# Side-chain swaps in a nanobody against a glutamyl-tRNA reductase dimerisation domain protein

A helical surface that mixes charged and nonpolar side chains poses a problem for a binder, which must cover the greasy patches without depriving nearby charges of water or a partner. Such a surface was presented by this target, a glutamyl-tRNA reductase dimerisation domain-containing protein from the TACK group of archaea. All structures and outcomes were computed, not measured, and real binding may differ.

Target sequence: MLIIQCISVQQTLLKEIEESRTWIDREKEETTYKRDLQKRIELINWVLENMKNPDIQPCPLIESKMNEIIDKINQTDSILKADKLHSELRILDWILYQVCINEK

Starting nanobody: QVQLQESGGGLVQPGGSLRLSCAASGSTSNIDAMGWYRQDPGKGRELVALIFGSGRTLYAGSVKGRFTISRDNAKNTVYLEMSSLKPEDTAVYYCNAEVEVEPLRYVNFWGQGTQVTVSS

Folding the sequences together gives this model.
């Protein structure tokens, strides 16, 4: 049943937020690691919020975001900005794997 | 430690096709993603295509519909099928492998590059 499937995915995503917060609390300095953990929480929350709307299909939503990011990587001259965007792609791939069956 | 070896570059006319290959060797079990980048001298590397461990593929807008990335897991080899080639696709093409060494921390390995030249 879709309700049971949604609860399982939501629980998986919420667990990852909790783990990310634990790692952030241990990171005393402002590092790229901490930045990326904060972004992970942000992106998971973004997916969870959009999943509340039954008109939104989460897999196409995440795929569209990833396509935007690859183009942004190629448009920026900033090494730091590009690194952050690469991290966002990896985070979104993980979320997509959790939310969707990834068939080519 | 991952070593990457590209092959398949060359000279081709506009509208032509090429297939690039990248064989990975060494400690390949922890490769998280592989991809192709390209670069003109004096410019930054452009991300062309990625393939993740999940099988998910992504393409730069400039090559979408013309290029296809694929992976043979048995051979630890990634391919880039390039069709409808244009002069602006001329570049050195580099294979990349990303290994996650800690949560959200990645090390990148690069090949030596293979030249693709599209010219009449």
């Amino acid at each position: 049943m879709l309700i049971i499937q949604c609860i399982s995915v939501q629980q998986t995503l919420l667990k990852e937020i909790e783990e990310s917060r634990t790692w952030i609390d241990r990171e005393k300095e402002e590092t790229t690691y901490k930045r990326d953990l904060q972004k992970r929480i942000e992106l998971i929350n973004w997916v969870l919020e959009n999943m509340k709307n039954p008109d939104i299909q989460p897999c196409p939503l995440i795929e569209s975001k990833m396509n935007e990011i690859i183009d942004k990587i190629n448009q920026t001259d900033s090494i730091l900005k590009a690194d952050k965007l690469h991290s966002e792609l990896r985070i979104l791939d993980w979320i997509l794997y959790q939310v969707c069956i990834n068939e080519k | 430690q991952v070593q990457l070896q590209e092959s398949g570059g060359g000279l081709v006319q506009p509208g032509g096709s090429l297939r690039l290959s990248c064989a990975a060797s060494g400690s390949t079990s922890n490769i998280d993603a592989m991809g192709w980048y390209r670069q003109d001298p004096g410019k930054g590397r452009e991300l062309v295509a990625l393939i993740f461990g999940s099988g998910r593929t992504l393409y730069a807008g400039s090559v979408k519909g013309r290029f296809t990335i694929s992976r043979d897991n048995a051979k630890n080899t990634v391919y880039l099928e390039m069709s409808s080639l244009k002069p602006e696709d001329t570049a050195v093409y580099y294979c990349n492998a990303e290994v996650e060494v800690e949560p959200l921390r990645y090390v990148n390995f690069w090949g030596q590059g293979t030249q693709v030249t599209v010219s009449s």

Residues are numbered sequentially along each chain, without an antibody numbering scheme. Each design was made from, and compared with, the best so far, called the working design.

## Ala33Glu

Ala33, in the binder's CDR1, had no steady contact with the target. The Ala33Glu form was predicted to grip more tightly and became the working design. The glutamate lay against target His86 and hydrogen-bonded to it, suggesting that a longer, polar side chain reached a partner that alanine could not.

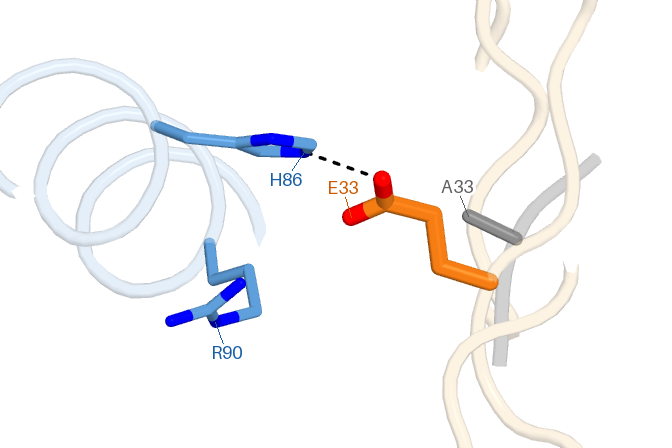
Ala33Glu near target His86 and Arg90, with the old side chain gray, the new one orange and target residues blue. In every panel, a dashed line is a polar contact in that particular model; the text goes by what most predictions agree on, which may be fewer bonds.

## Leu104Pro

Leu104, in CDR3, rested against target Tyr33, Leu37 and Arg40. Following Leu104Pro, the modelled complex was less stable. Proline kept only Tyr33, and binder Glu33 no longer nestled against target His86. The lost coverage or proline's backbone constraint may have been responsible.

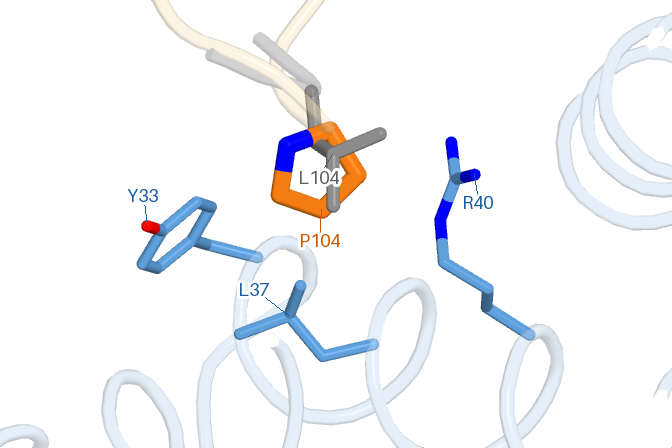
Leu104Pro beside target Tyr33, Leu37 and Arg40.

## Tyr59Phe + Tyr106Gly

Tyr59 in CDR2 grazed target Ile70, while Tyr106 in CDR3 lay against target Arg90. The double variant was predicted to bind worse. Phe59 still grazed Ile70, but Gly106 made no steady contact. Uncovering Arg90 was the likelier cause, although the swaps were not separated.

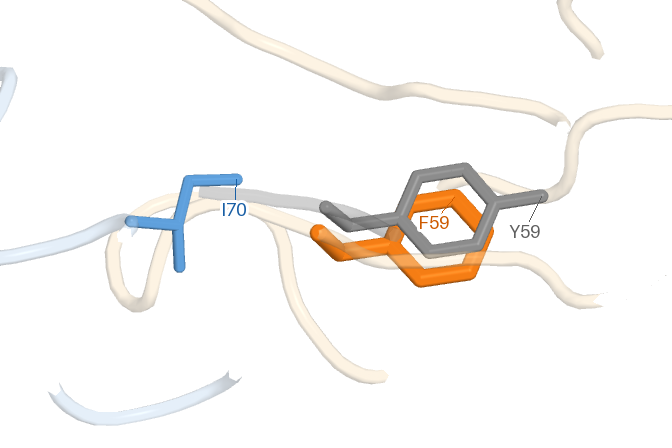
Tyr59Phe beside target Ile70.

## Leu58Ile + Pro103Met

Leu58 in CDR2 touched target Met66 and Leu89, and Pro103 in CDR3 brushed target Tyr33. Predicted binding showed a loss relative to the working design. Ile58 exchanged Leu89 for Ile70, while Met103 reached target Trp23 and made a backbone hydrogen bond to Tyr33. Binder Arg105 gained a salt bridge to target Glu27, but binder Glu33 lost its close fit with His86. Poorer seating of isoleucine may have outweighed the gains.

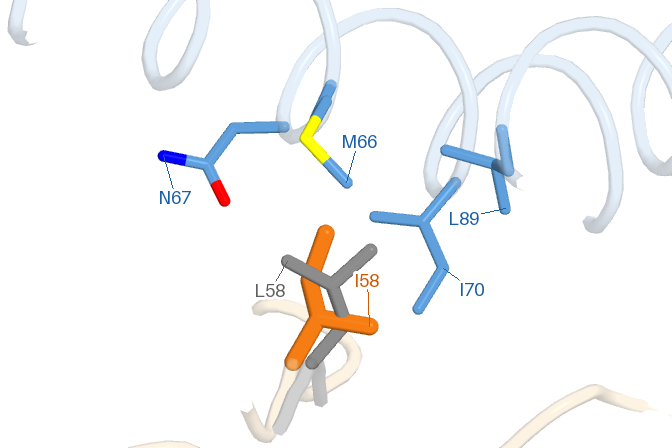
Leu58Ile among target Met66, Asn67, Ile70 and Leu89.

## Phe52Arg

Phe52, in CDR2, covered target Met66, Leu89 and Asp93. The computed effect of Phe52Arg was unfavorable. Arginine formed a salt bridge with Asp93 but left both nonpolar residues, and the hydrogen bonds from binder Glu33 to His86 and binder Ser54 to Asp93 disappeared. An ion pair was apparently a poor substitute for the ring.

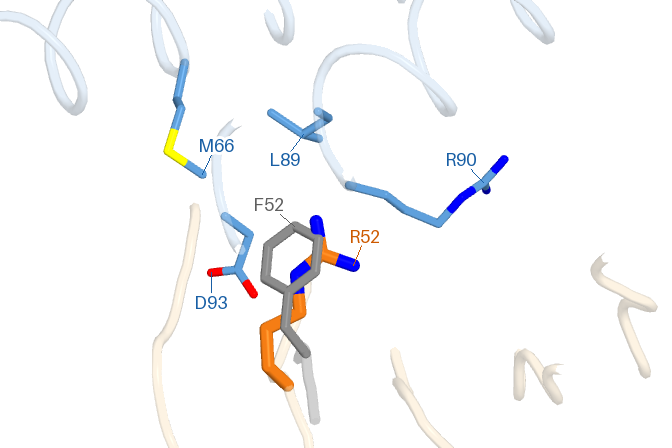
Phe52Arg among target Met66, Leu89, Arg90 and Asp93.

## Leu104Pro + Val107Thr

Leu104 contacted target Tyr33, Leu37 and Arg40, whereas Val107, also in CDR3, had no steady partner. Together the swaps weakened the predicted interaction. Proline again retained only Tyr33, and Thr107 found no partner. Binder Tyr37 gained a hydrogen bond to target His86, but the result resembled that of proline alone.

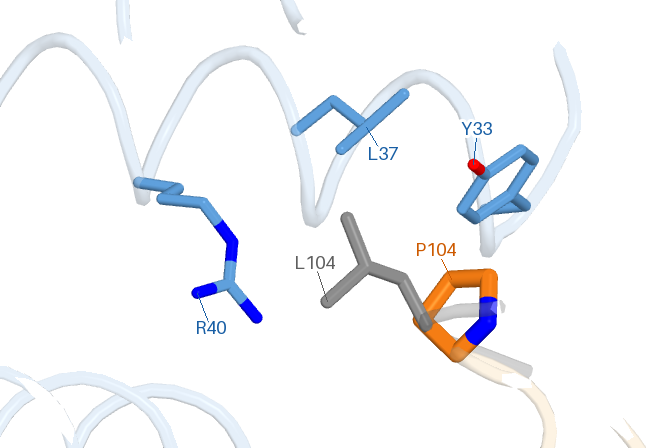
Leu104Pro with target Tyr33, Leu37 and Arg40.

## Leu104Phe

The same leucine, lying across target Tyr33, Leu37 and Arg40, was replaced by an aromatic residue. The Leu104Phe form was expected to grip about as tightly as the working design. Phenylalanine kept those partners and added target Trp23, while binder Arg105 paired with target Glu27. The site seemed to accept extra bulk without rewarding it.

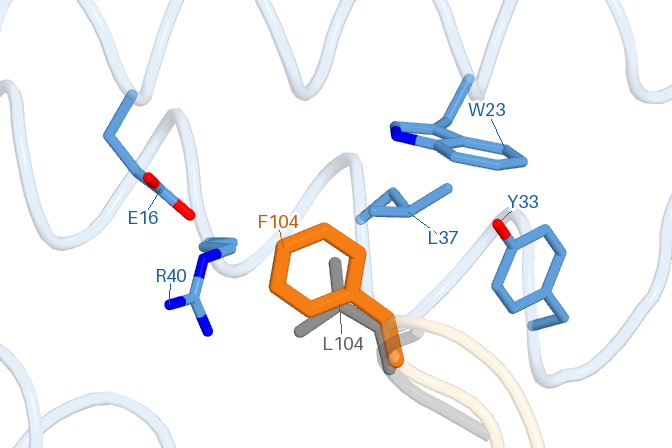
Leu104Phe among target Glu16, Trp23, Tyr33, Leu37 and Arg40.

## Tyr59Phe + Arg105Lys

Tyr59 skimmed target Ile70, and Arg105 in CDR3 leaned on target Tyr33. Following both swaps, the modelled complex was about equally stable. Phe59 remained marginal, Lys105 had no steady contact, and binder Leu104 slipped off target Arg40. Neither the tyrosine hydroxyl nor the arginine's contact appeared important.

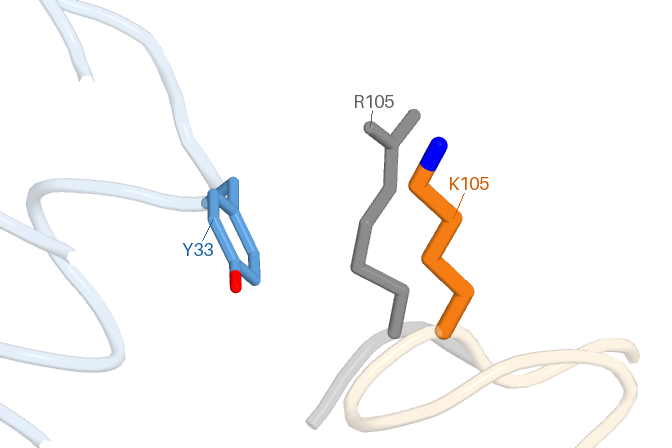
Arg105Lys near target Tyr33.

## Tyr106Asp

Tyr106 lay against target Arg90. The Tyr106Asp variant was predicted to bind far worse. Aspartate formed a salt bridge with Arg90, while the backbone hydrogen bond from binder Gly61 to target Asp71 was lost. Binder Glu98 already paired with Arg90, so another acid may have added little while sacrificing the ring's cover, which glycine had also lacked.

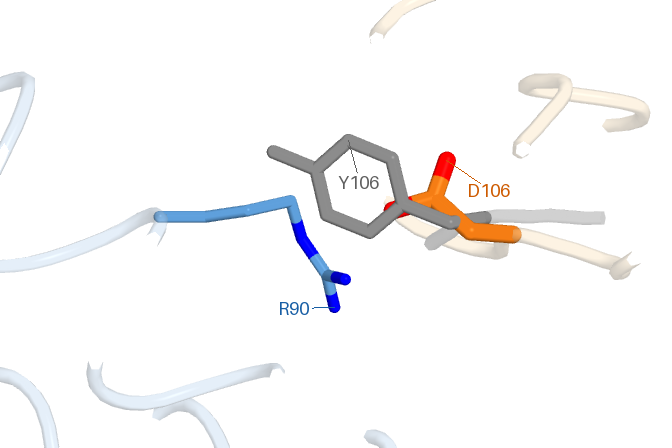
Tyr106Asp beside target Arg90.

## Arg105Met

Arg105 rested on target Tyr33. For Arg105Met, predicted binding was roughly at parity with the working design. Methionine made no steady contact, and binder Leu104 again left target Arg40. The positive charge therefore seemed dispensable here.

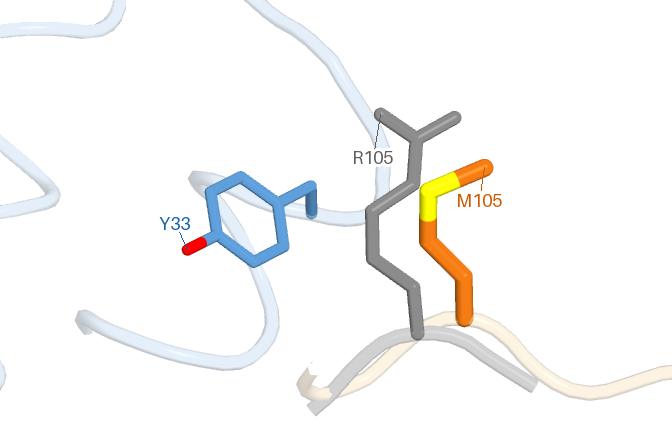
Arg105Met near target Tyr33.

## Ser54Arg

Ser54, in CDR2, hydrogen-bonded to target Asp93. The computed effect of Ser54Arg was about neutral. Arginine made a salt bridge to Asp93 and lay along target Trp94 and Tyr97. The cost of desolvating and ordering a long, charged side chain may have cancelled these gains.

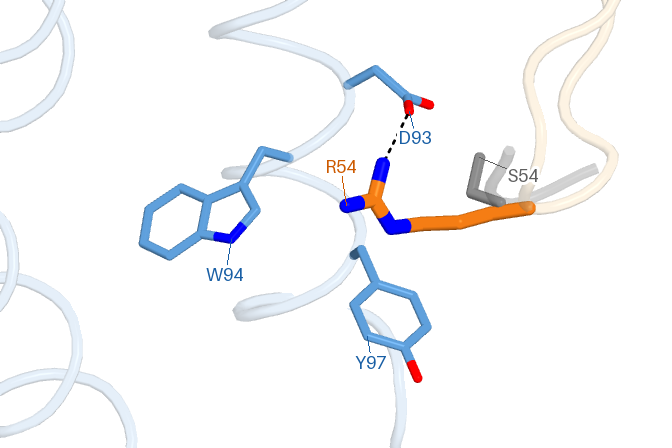
Ser54Arg beside target Asp93, Trp94 and Tyr97.

## Leu58Ile + Leu104Gln

Leu58 met target Met66 and Leu89, while Leu104 met target Tyr33, Leu37 and Arg40. This pair greatly weakened the predicted interaction. Ile58 again traded Leu89 for Ile70; Gln104 traded Tyr33 for Trp23 and hydrogen-bonded to Arg40. Binder Gly61 and Lys64 lost hydrogen bonds to target Asp71 and Asn67, respectively. Either the reshaped side chain at 58 or an amide on a largely nonpolar patch could have contributed.

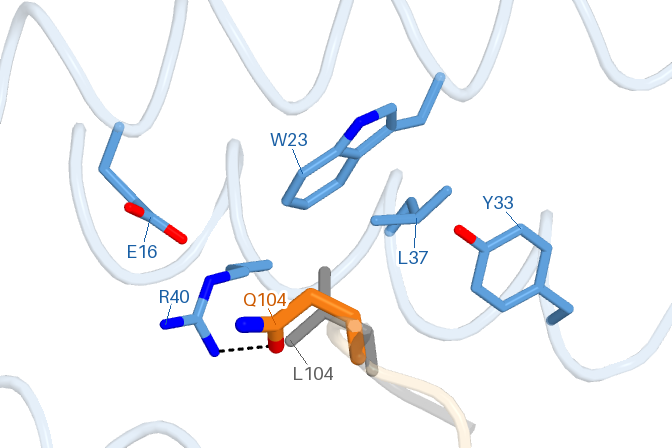
Leu104Gln among target Glu16, Trp23, Tyr33, Leu37 and Arg40.

## Arg56Met + Tyr59Asn

Arg56, in CDR2, formed a salt bridge with target Glu63 and touched target Leu96; Tyr59 grazed target Ile70. The doubly swapped form was predicted to grip more tightly and became the working design. Met56 lay against Glu63, Met66 and Leu96, Asn59 only brushed Ile70 and Asp71, and binder Ser54 gained contact with target Tyr97. Nonpolar contact may have been worth more than the salt bridge, though neither swap was tested alone.

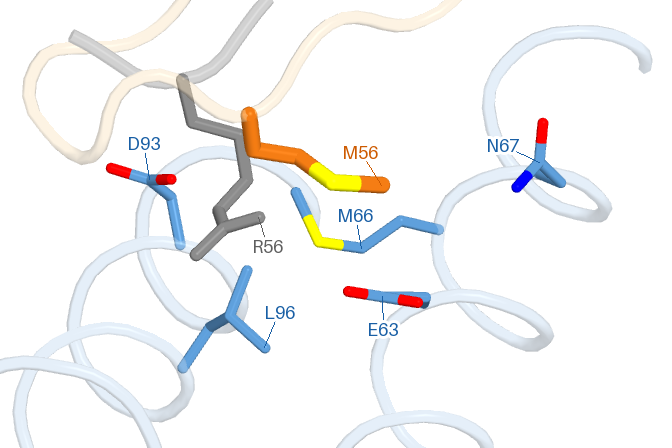
Arg56Met among target Glu63, Met66, Asn67, Asp93 and Leu96.

## Pro103Phe

Pro103 made only glancing contact with target Tyr33. Following Pro103Phe, the modelled complex was more stable, and the swap was carried forward. The ring settled among target Glu19, Trp23, Leu37 and Arg40, and its backbone hydrogen-bonded to Tyr33. Binder Arg105 paired with target Glu27 and contacted Tyr33, which binder Leu104 released. Phenylalanine probably filled a surface that proline had left bare.

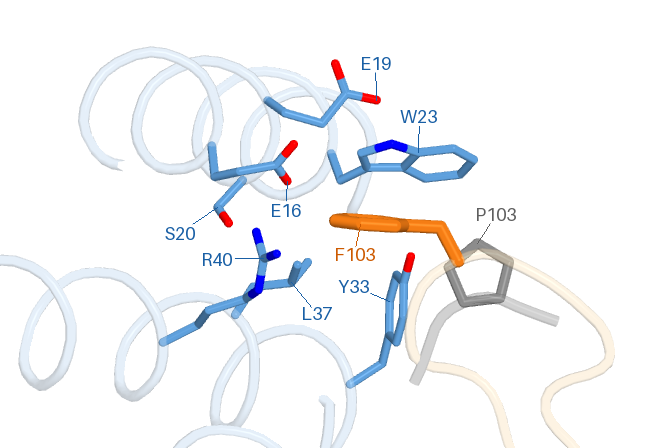
Pro103Phe among target Glu16, Glu19, Ser20, Trp23, Tyr33, Leu37 and Arg40.

## Ser54Ala + Leu58Ile

Ser54 touched target Tyr97 and hydrogen-bonded to target Asp93 through both side chain and backbone. Leu58 now contacted target Met66, Asn67, Ile70 and Leu89. The double variant was expected to bind far worse. Ala54 lost the side-chain bond, Ile58 left Met66 and Asn67, and binder Lys64 lost a salt bridge to target Asp71. Both the missing hydroxyl and the altered branching may have mattered.

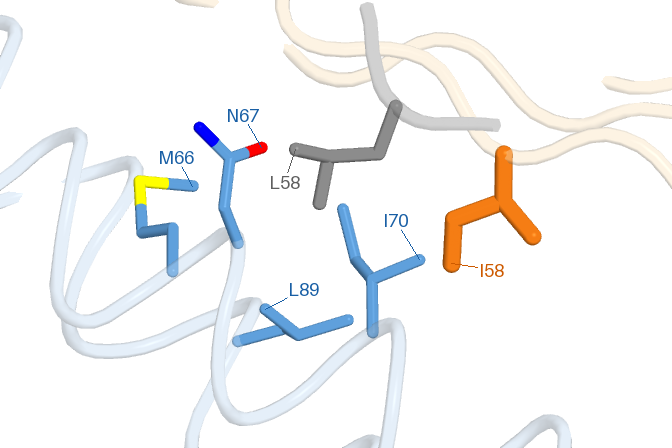
Leu58Ile with target Met66, Asn67, Ile70 and Leu89.

## Leu104Ala

With Phe103 beside it, Leu104 touched target Leu37 and Arg40. Predicted binding of Leu104Ala was about level with the working design. Alanine only skimmed these residues and Tyr33, while binder Phe103 shifted from Arg40 toward target Glu16 and Ser20. The neighboring ring may have made bulk at 104 unnecessary.

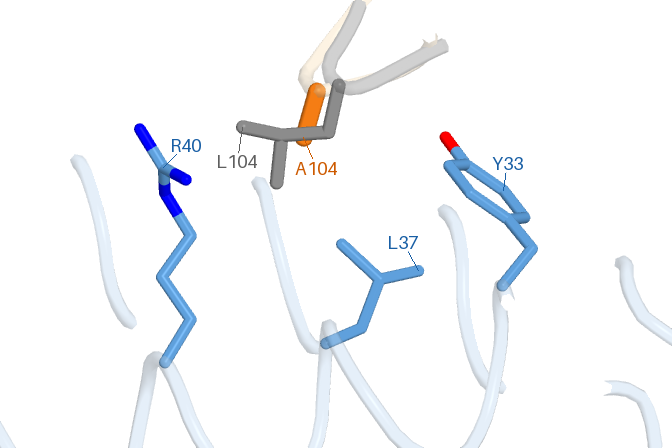
Leu104Ala near target Tyr33, Leu37 and Arg40.

## Leu58Val + Arg105Leu

Leu58 spanned target Met66, Asn67, Ile70 and Leu89, and Arg105 engaged target Glu27 and Tyr33. The computed effect of the pair was unfavorable. Val58 kept only Met66 and Ile70, and Leu105 lost the salt bridge and merely brushed Tyr33. Binder Ser54 also lost its backbone bond to target Asp93. Since 105 had tolerated earlier swaps, the shorter valine was the stronger suspect.

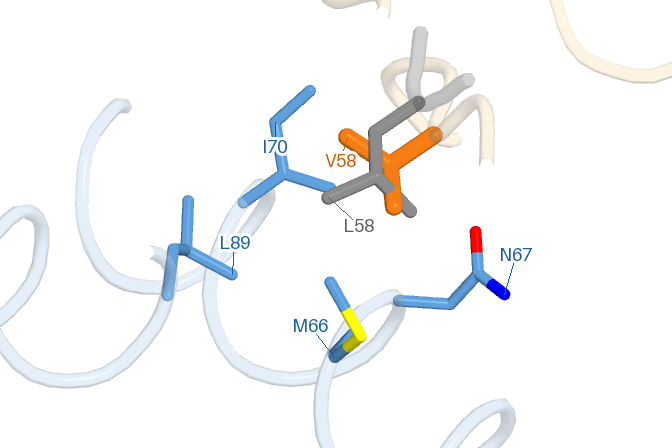
Leu58Val among target Met66, Asn67, Ile70 and Leu89.

## Gly53Thr

Gly53, in CDR2, lay at the edge of target Asp93. Gly53Thr left the predicted interaction essentially unchanged. Threonine made a backbone hydrogen bond to Asp93 and touched target Tyr97, but binder Leu47 left target Ile70 and Ile73, and binder Glu33 loosened against His86. Gains and losses apparently balanced.

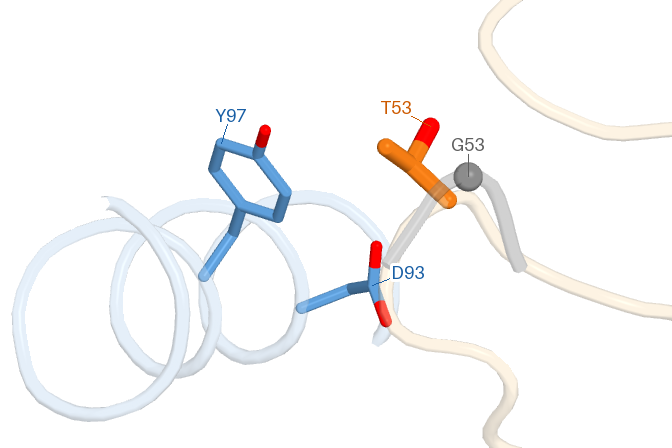
Gly53Thr beside target Asp93 and Tyr97.

## Gly53Arg + Arg105Lys

Gly53 grazed target Asp93, while Arg105 paired with target Glu27 and leaned on target Tyr33. This form was predicted to grip about as tightly as the working design. Arg53 reproduced the threonine's contacts, with the same losses at binder Leu47 and Glu33, and formed no salt bridge. Lys105 kept Tyr33 but not Glu27, suggesting that this ion pair contributed little.

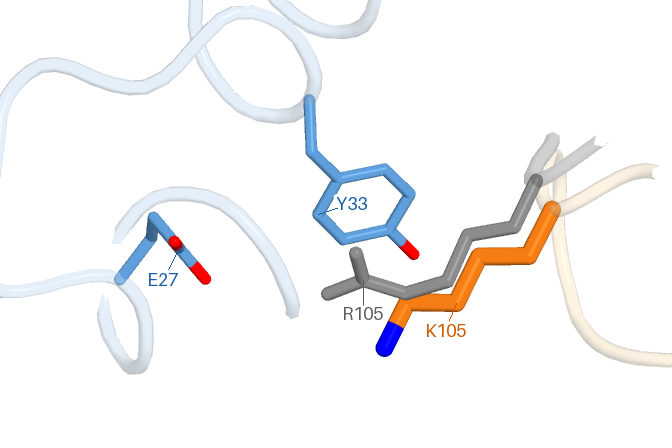
Arg105Lys near target Glu27 and Tyr33.

## The resulting nanobody

The best design carried Ala33Glu + Arg56Met + Tyr59Asn + Pro103Phe. It was predicted to bind far better than the starting nanobody, with a confidently modelled interface.

Final sequence: QVQLQESGGGLVQPGGSLRLSCAASGSTSNIDEMGWYRQDPGKGRELVALIFGSGMTLNAGSVKGRFTISRDNAKNTVYLEMSSLKPEDTAVYYCNAEVEVEFLRYVNFWGQGTQVTVSS

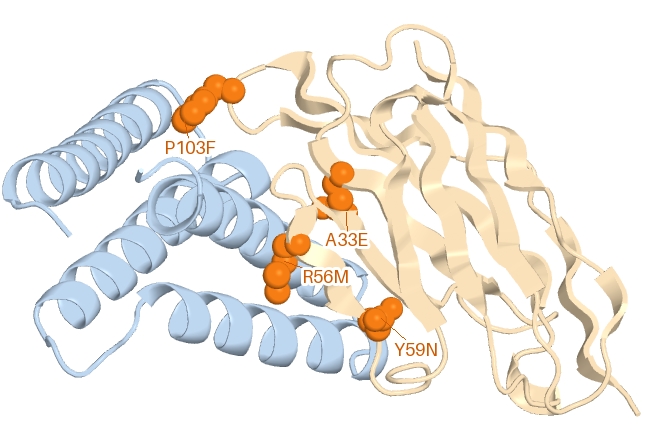
The whole final complex, with the target pale blue, the binder pale orange and side chains that differ from the start as orange spheres.

## What the predictions favor

The predictions favored nonpolar cover of target Met66, Ile70, Leu89 and Leu96, supplied by binder Phe52, Leu58 and Met56, the last assessed only together with Asn59. They also favored an aromatic ring at binder 103 against target Trp23 and Leu37, and tyrosine at 106 against target Arg90. Polar anchors came from binder Glu33 to target His86, Ser54 to Asp93 and Glu98 to Arg90. Framework residues Leu47 and Lys64 engaged the target helix bearing Ile70 and Asp71, although they, like Glu98, were never varied.

Binder positions 53 and 105 were tolerant, 54 accepted arginine, and 104 accepted phenylalanine or, beside Phe103, alanine. The predictions argued against proline at 104 and against trading the rings at 52 or 106 for salt bridges. They also disfavored β-branched residues at 58: every design carrying one was predicted to bind worse, though always in company with another swap.